# Fitting a nanobody to a phospholipase C2 domain

This site mixes greasy side chains with charged ones, so a binder must cover the first without stranding the second. The target is the C2 domain of *Caenorhabditis elegans* 1-phosphatidylinositol 4,5-bisphosphate phosphodiesterase epsilon-1.

Target: LLYNKFLPLSKDIAGHSALLLNLTIISGQHVYPNTHYASLYVEIEVIGIHNDCVREKSKVVQRNSVNPIWNHTTQLRIACVDLAFLRIAVCDSGQNGRVVAHRVVPVKCIRPGFRHLPLRTPTNLPI

Starting nanobody: DVQLQASGGGSVQAGGSLRLSCVASQNISSFYVMGWYRQVPGSQRERVALIVKGKSDEAGSVEGRFTISRDNAKNSIYLQMNNLKPEDSAVYYCRALGEFEYWGQGTQVTVSS

Here is the predicted structure of the unmutated complex.
Amino acid sequence: LLYNKFLPLSKDIAGHSALLLNLTIISGQHVYPNTHYASLYVEIEVIGIHNDCVREKSKVVQRNSVNPIWNHTTQLRIACVDLAFLRIAVCDSGQNGRVVAHRVVPVKCIRPGFRHLPLRTPTNLPI
Amino acid sequence: DVQLQASGGGSVQAGGSLRLSCVASQNISSFYVMGWYRQVPGSQRERVALIVKGKSDEAGSVEGRFTISRDNAKNSIYLQMNNLKPEDSAVYYCRALGEFEYWGQGTQVTVSS
């Protein structure tokens, strides 16, 4: 199995009740082990208190499931960091957005800088 | 590997009640978030209710008619749905978020007027 990686960039903003997370989903590596030509996008979701829940999608990278580059940057305002979780999913546009790999992390565990994020298949198997 | 089994759906007349159950194959205290979503054909899944670290939160679209709860001893969450309306008809899915995301298979709720 090939290892999937993201290199997100995040930045904390000082404040007592809110975190402003600058997140860049740069690229994937070997995110879809059974094909090289899927057209993939990334779904970014924050789950937490009602006002923190958001979901957005990156652009679709056409016909590259080996090393797609999205360079998708978003700013996520999170009012209650202790209850917030970040879900990153790689989705196949050609299969109606089917999730091919995903990971969930607590927002409070995200550190600034370049990071690799291991993903798993929907059956929870490492890739 | 985590499995979620949703049940408790069925047909009911408007104004009626149903209780949905979702049983997990592992200890649910290990999940960060559990909740219920619903979907009608042609639409995206809609958040209905969540439990985040023991705190419940309901979507405004259900107007306080639904209550989510959990029972750690039975590895289950529930959705108590009261005063059901025809617009509540949908497939209801339970969701668990730990290090990864898991979905149940769904249970159909049909509310007739």

All structures and outcomes come from computer predictions of the interface, not from measurements. Numbering is sequential along each chain, without antibody conventions. Each candidate makes swaps in the best design so far and is compared with it.

## Candidate 1

Problem: Binder Asp57 hydrogen-bonds to target His50's backbone, and Gly98 grazes target Val104. What follows from Asp57 to Tyr and Gly98 to Val?

Solution: Predicted affinity falls. No reliable pose emerges; either larger side chain might crowd the interface.

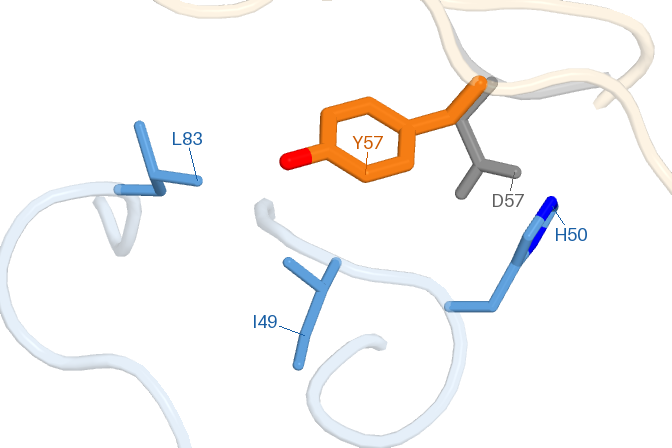
Asp57 to Tyr near Ile49, His50 and Leu83, with the old side chain gray, the new orange and target residues blue. Here and below, any dashes link polar atoms that lie close in one sampled model; the text goes by what most predictions agree on, which may be fewer bonds.

## Candidate 2

Problem: Val52 touches target Leu83, and Phe100 touches target His102, Arg103 and Arg120. What about Val52 to Ile and Phe100 to Trp?

Solution: Predicted affinity barely moves, so neither is kept. Both residues reach more surface, but binder Glu99 loses its backbone bond to target Val104, perhaps offsetting that.

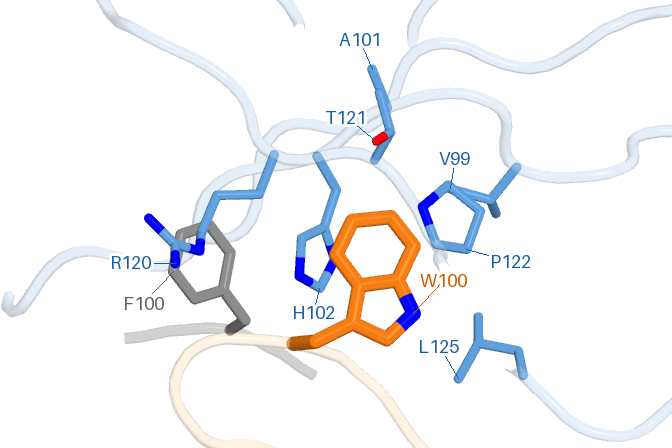
Phe100 to Trp near target His102, Arg120 and Pro122.

## Candidate 3

Problem: Asp57 holds target His50, while Tyr102 brushes target Asn124. How do Asp57 to Ser and Tyr102 to Arg fare?

Solution: Predicted affinity holds level, and neither is kept. Serine hardly reaches His50, but arginine bonds to target Pro122's backbone, possibly compensating.

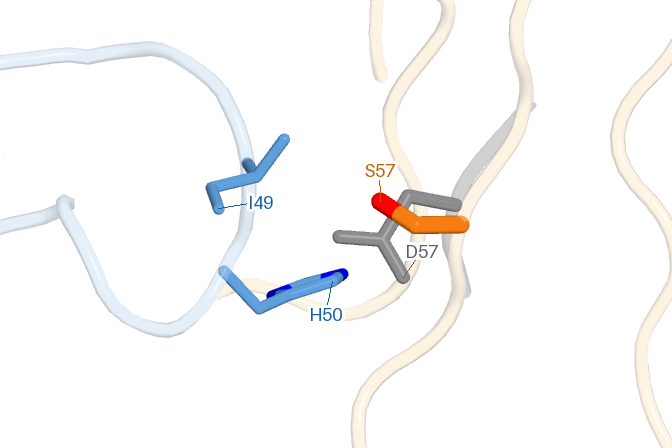
Asp57 to Ser near target Ile49 and His50.

## Candidate 4

Problem: Tyr32 rests on target Phe85 and Pro106, and Asp57 on target His50. What happens with Tyr32 to Met and Asp57 to Glu?

Solution: Predicted affinity falls. Without a trustworthy pose, the cause stays open.

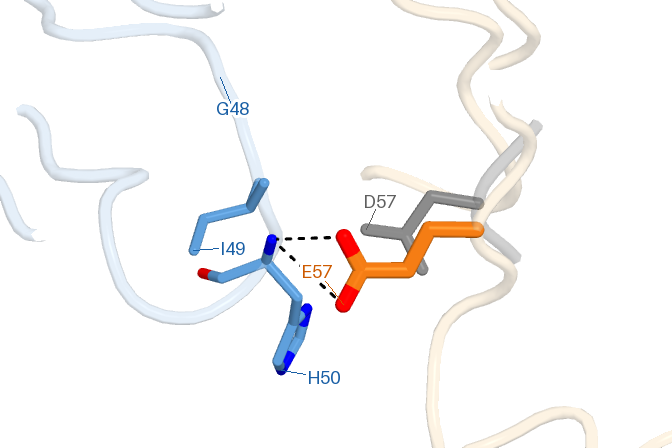
Asp57 to Glu near target Ile49 and His50.

## Candidate 5

Problem: Tyr32 covers target Phe85, and Glu99 forms a salt bridge with target Arg103. What do Tyr32 to Leu and Glu99 to Lys do?

Solution: Predicted affinity drops. The pose shifts, leucine meets target Phe85 and Val104, and the bridge disappears. Lysine probably suits this arginine-rich patch poorly.

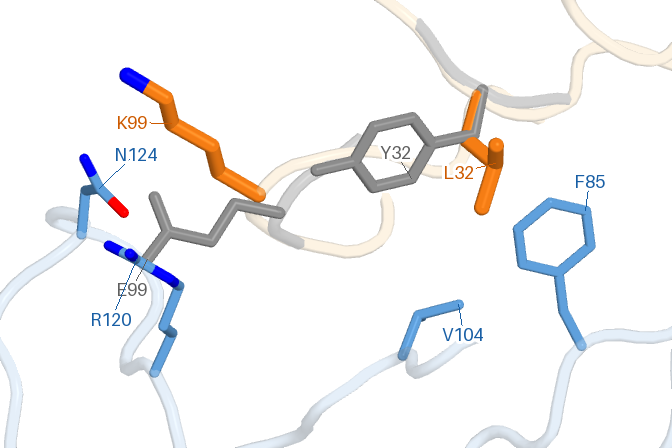
Glu99 to Lys and Tyr32 to Leu near target Phe85, Val104 and Arg120, with the old binder laid onto the new pose.

## Candidate 6

Problem: Tyr32 lies against target Phe85, and Phe100 against target His102. What comes of Tyr32 to Arg and Phe100 to Asp?

Solution: Predicted affinity falls steeply, with no dependable pose. Burying charges where rings sat is plausibly costly.

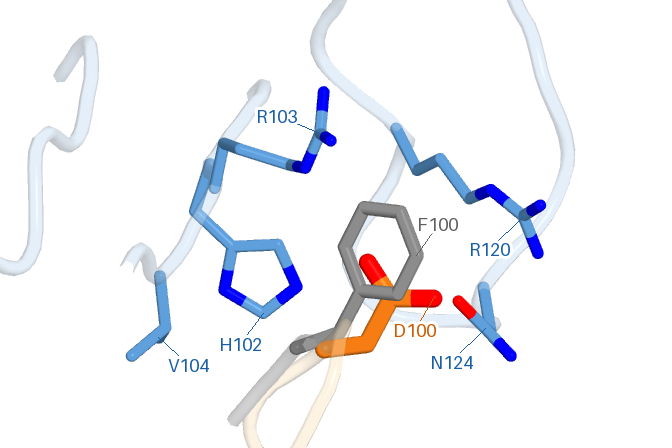
Phe100 to Asp near target His102 and Arg120, laid onto the earlier pose.

## Candidate 7

Problem: Tyr32 spans target Phe85 and Pro106, and Tyr102 skims target Asn124. What about Tyr32 to Met and Tyr102 to Leu?

Solution: Predicted affinity falls. Methionine keeps Phe85 but loses Pro106, and leucine finds no steady partner. The rings likely cover more surface.

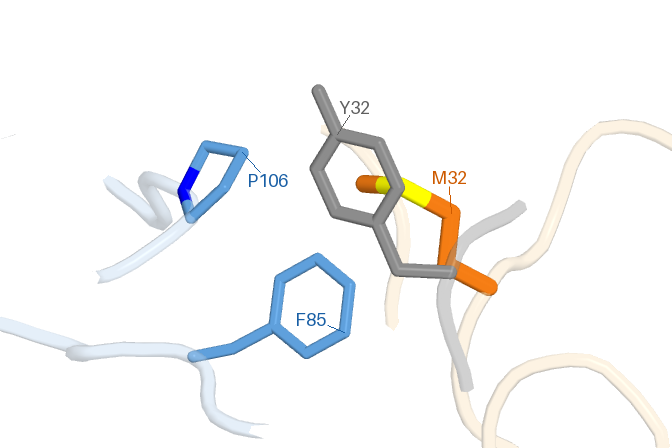
Tyr32 to Met near target Phe85 and Pro106.

## Candidate 8

Problem: Leu50 grazes target Ile47, Gly48 and Cys53, while Arg95 pairs with target Glu45. How do Leu50 to Ser and Arg95 to Pro fare?

Solution: Predicted affinity plunges, and the pose is uncertain. Proline cannot make the salt bridge and may distort the backbone, though serine could contribute.

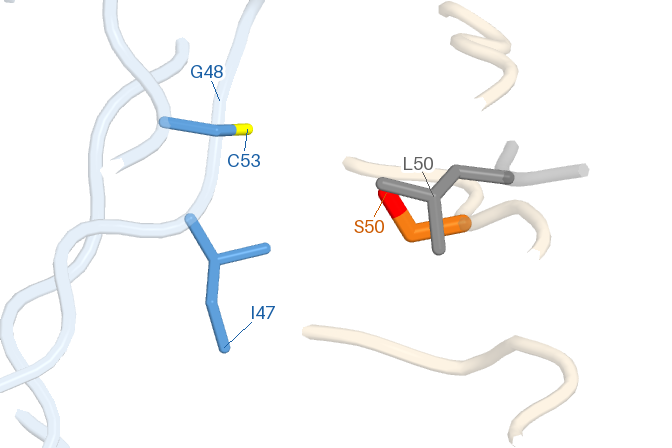
Leu50 to Ser near target Ile47, Gly48 and Cys53.

## Candidate 9

Problem: Leu50 skims target Ile47. Lys53 bonds to target Asp82's backbone and touches Leu83. What follows from Leu50 to Met and Lys53 to Tyr?

Solution: Predicted affinity declines. Methionine settles against target Ile47 and Gly48, and tyrosine against Phe85, but the lost hydrogen bond may matter more.

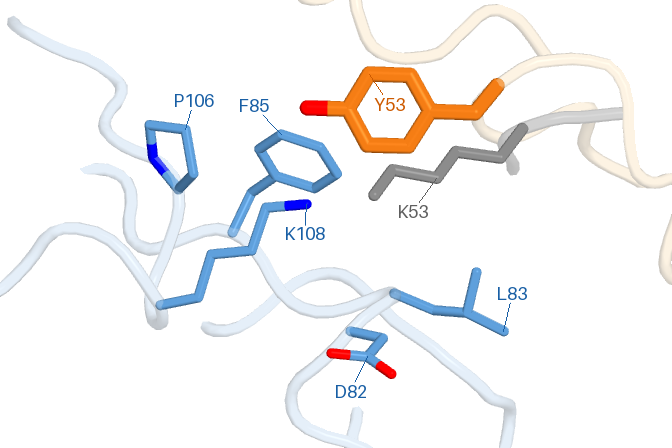
Lys53 to Tyr near target Asp82, Leu83 and Phe85.

## Candidate 10

Problem: Tyr32 contacts target Phe85, and Phe100 contacts target His102. What do Tyr32 to Arg and Phe100 to Leu bring?

Solution: Predicted affinity falls, without a credible pose. The drop is smaller than in candidate 6, suggesting that position 100 tolerates leucine better than aspartate.

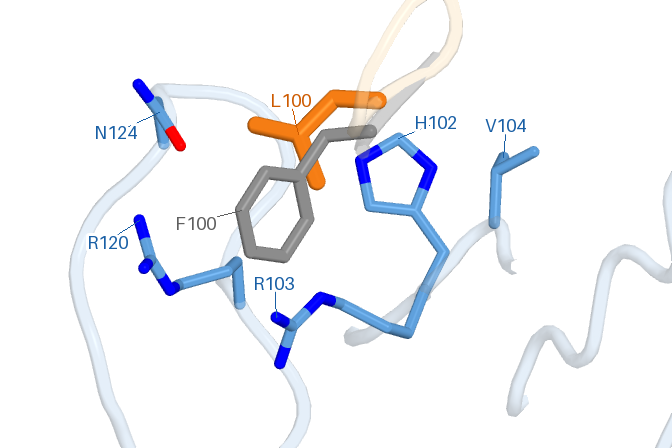
Phe100 to Leu near target His102 and Arg120.

## Candidate 11

Problem: Val52 touches target Leu83, and Tyr102 barely reaches target Asn124. What happens with Val52 to Ile and Tyr102 to Trp?

Solution: Predicted affinity rises, and both swaps carry forward. Isoleucine adds target Gly48, and tryptophan rests against Asn124. Extra bulk probably fills gaps, though neither swap is tested alone.

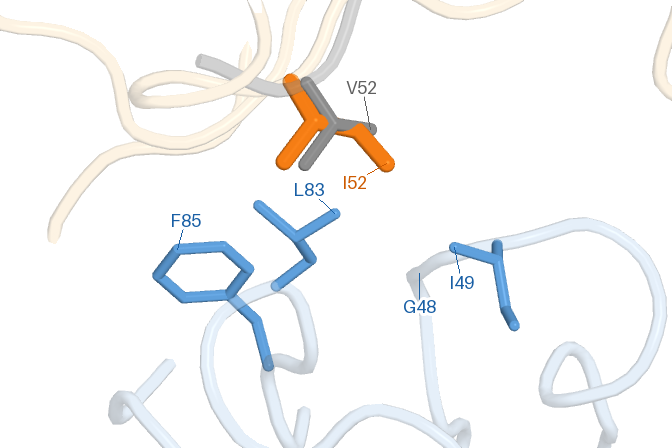
Val52 to Ile near target Gly48, Leu83 and Phe85.

## Candidate 12

Problem: Val33 touches target Ile47 and Phe85, and Ile52 touches target Gly48 and Leu83. What about Val33 to Gly and Ile52 to Val?

Solution: Predicted affinity falls. Glycine hardly reaches Phe85, and valine trades Gly48 for Phe85. Trimming both may loosen the fit.

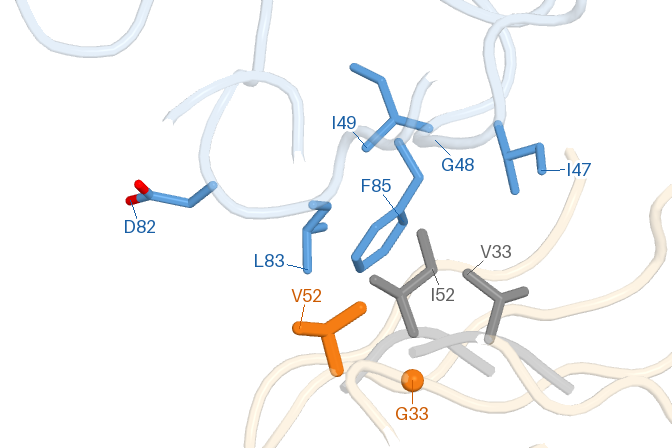
Ile52 to Val and Val33 to Gly near target Ile47, Gly48 and Phe85.

## Candidate 13

Problem: Phe100 contacts target His102 and Arg120, while Glu101 pairs with target Arg87. How do Phe100 to Trp and Glu101 to Asp fare?

Solution: Predicted affinity drops. Aspartate keeps the salt bridge but packs less, and tryptophan spreads toward target Pro122. As in candidate 2, Glu99 loses its bond to target Val104, suggesting that tryptophan displaces the loop.

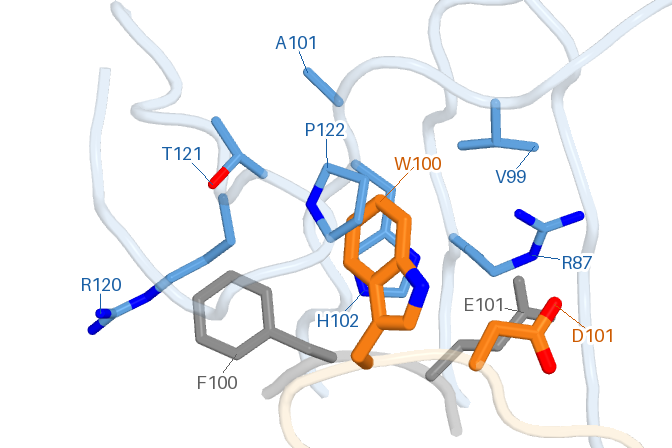
Phe100 to Trp and Glu101 to Asp near target Arg87, His102 and Pro122.

## Candidate 14

Problem: Val33 meets target Ile47 and Phe85, whereas Gly54 has no steady partner. What comes of Val33 to Gly and Gly54 to Asp?

Solution: Predicted affinity falls. Neither new residue holds the target. Lost packing or altered loop flexibility could be responsible.

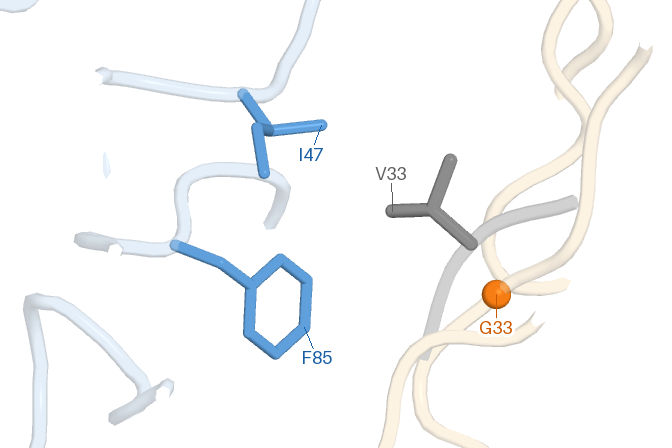
Val33 to Gly near target Ile47 and Phe85.

## Candidate 15

Problem: Lys55 brushes target Leu83, and Phe100 contacts target His102, Arg103, Arg120 and Asn124. What do Lys55 to Tyr and Phe100 to Ile do?

Solution: Predicted affinity rises sharply, and both are kept. Tyrosine covers target Ile49 and Leu83. Isoleucine retains its neighbors except Arg103, while binder Glu99 gains a salt bridge to target Arg120. Better greasy coverage and charge pairing may both contribute.

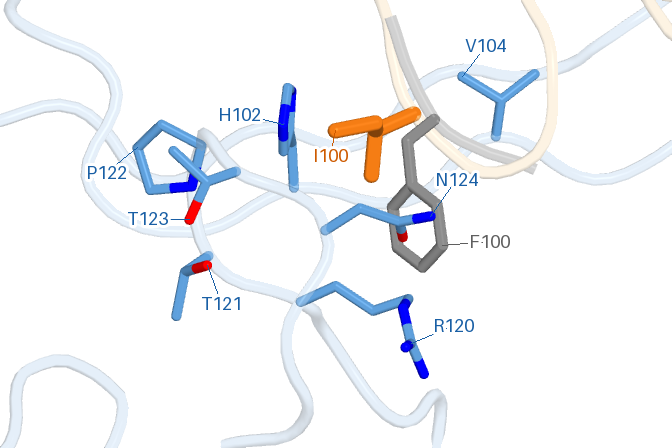
Phe100 to Ile near target His102, Arg120 and Asn124.

## Candidate 16

Problem: Lys53 now simply sits near like-charged target Lys108, and Trp102 rests on target Asn124. What about Lys53 to Arg and Trp102 to Tyr?

Solution: Predicted affinity is essentially unchanged, so neither is kept. Arginine bonds to target Asp82's backbone while tyrosine barely reaches Asn124, perhaps an even trade.

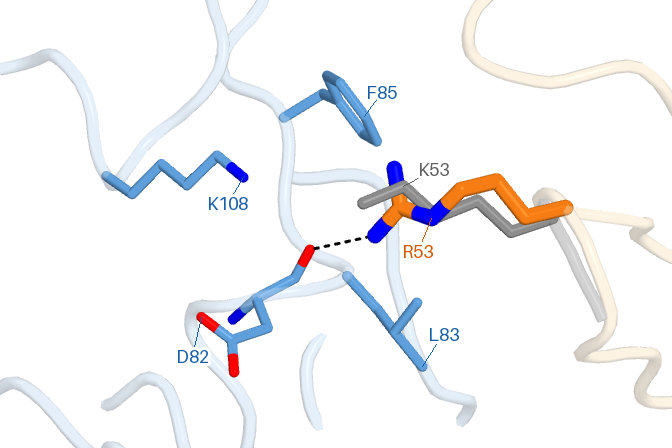
Lys53 to Arg near target Asp82 and Lys108.

## Candidate 17

Problem: Val33 touches target Ile47 and Phe85, and Lys53 neighbors target Lys108. What follows from Val33 to Ala and Lys53 to Arg?

Solution: Predicted affinity rises, and both carry forward. Arginine again bonds to target Asp82, and binder Tyr55 gains a bond to target His50's backbone, both plausible benefits. Alanine makes no steady contact, so contacts leave its role unexplained.

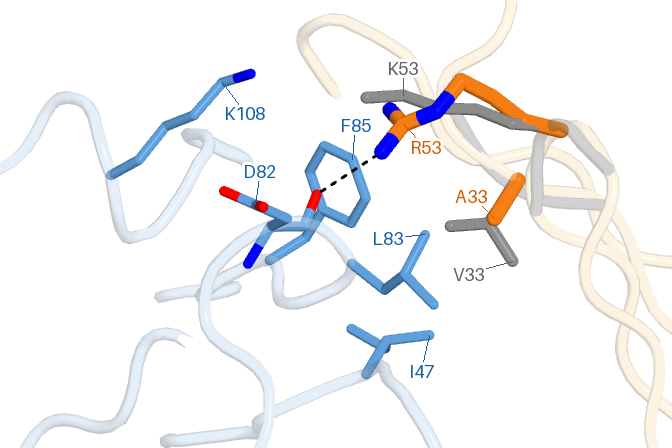
Lys53 to Arg and Val33 to Ala near target Ile47, Asp82 and Phe85.

## Candidate 18

Problem: Tyr32 covers target Phe85, Val104 and Pro106, and Ile100 touches target His102, Arg120 and Asn124. How do Tyr32 to Ile and Ile100 to Thr fare?

Solution: Predicted affinity falls sharply. Ile32 keeps only Phe85, threonine loses Asn124, and binder Tyr55's hydrogen bond disappears. Reduced nonpolar coverage is a likely cause.

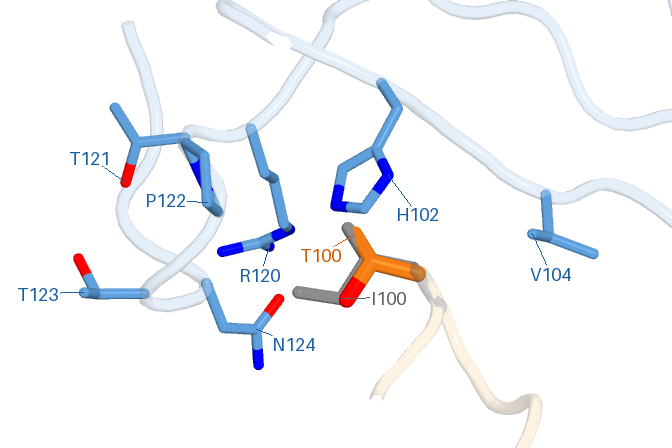
Ile100 to Thr near target His102, Arg120 and Asn124.

## What this target wants

Candidate 17 is the best overall, with a confidently modelled interface and predicted affinity far above the start. It carries Val33 to Ala, Val52 to Ile, Lys53 to Arg, Lys55 to Tyr, Phe100 to Ile and Tyr102 to Trp.

Final nanobody: DVQLQASGGGSVQAGGSLRLSCVASQNISSFYAMGWYRQVPGSQRERVALIIRGYSDEAGSVEGRFTISRDNAKNSIYLQMNNLKPEDSAVYYCRALGEIEWWGQGTQVTVSS

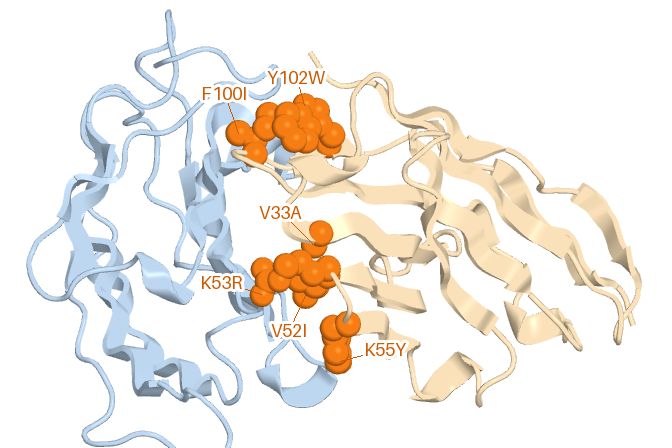
The final complex, with the target pale blue, the binder pale orange and changed side chains as orange spheres.

The predictions favor broad or greasy side chains at the packing positions: binder Tyr32 over target Phe85, Val104 and Pro106; Ile52 against Gly48; Tyr55 over Ile49 and Leu83; Ile100 beside His102; and Trp102 against Asn124.

They also favor matched polar groups: binder Glu99 with target Arg103 and Arg120, Glu101 with Arg87, Arg95 with Glu45, and Arg53 with Asp82's backbone.

Swaps always come in pairs, so individual effects remain inferences. Still, the predictions argue against replacing binder Tyr32, using glycine at 33, putting proline at 95, reversing the charge at 99, or placing a polar residue or bulky tryptophan at 100.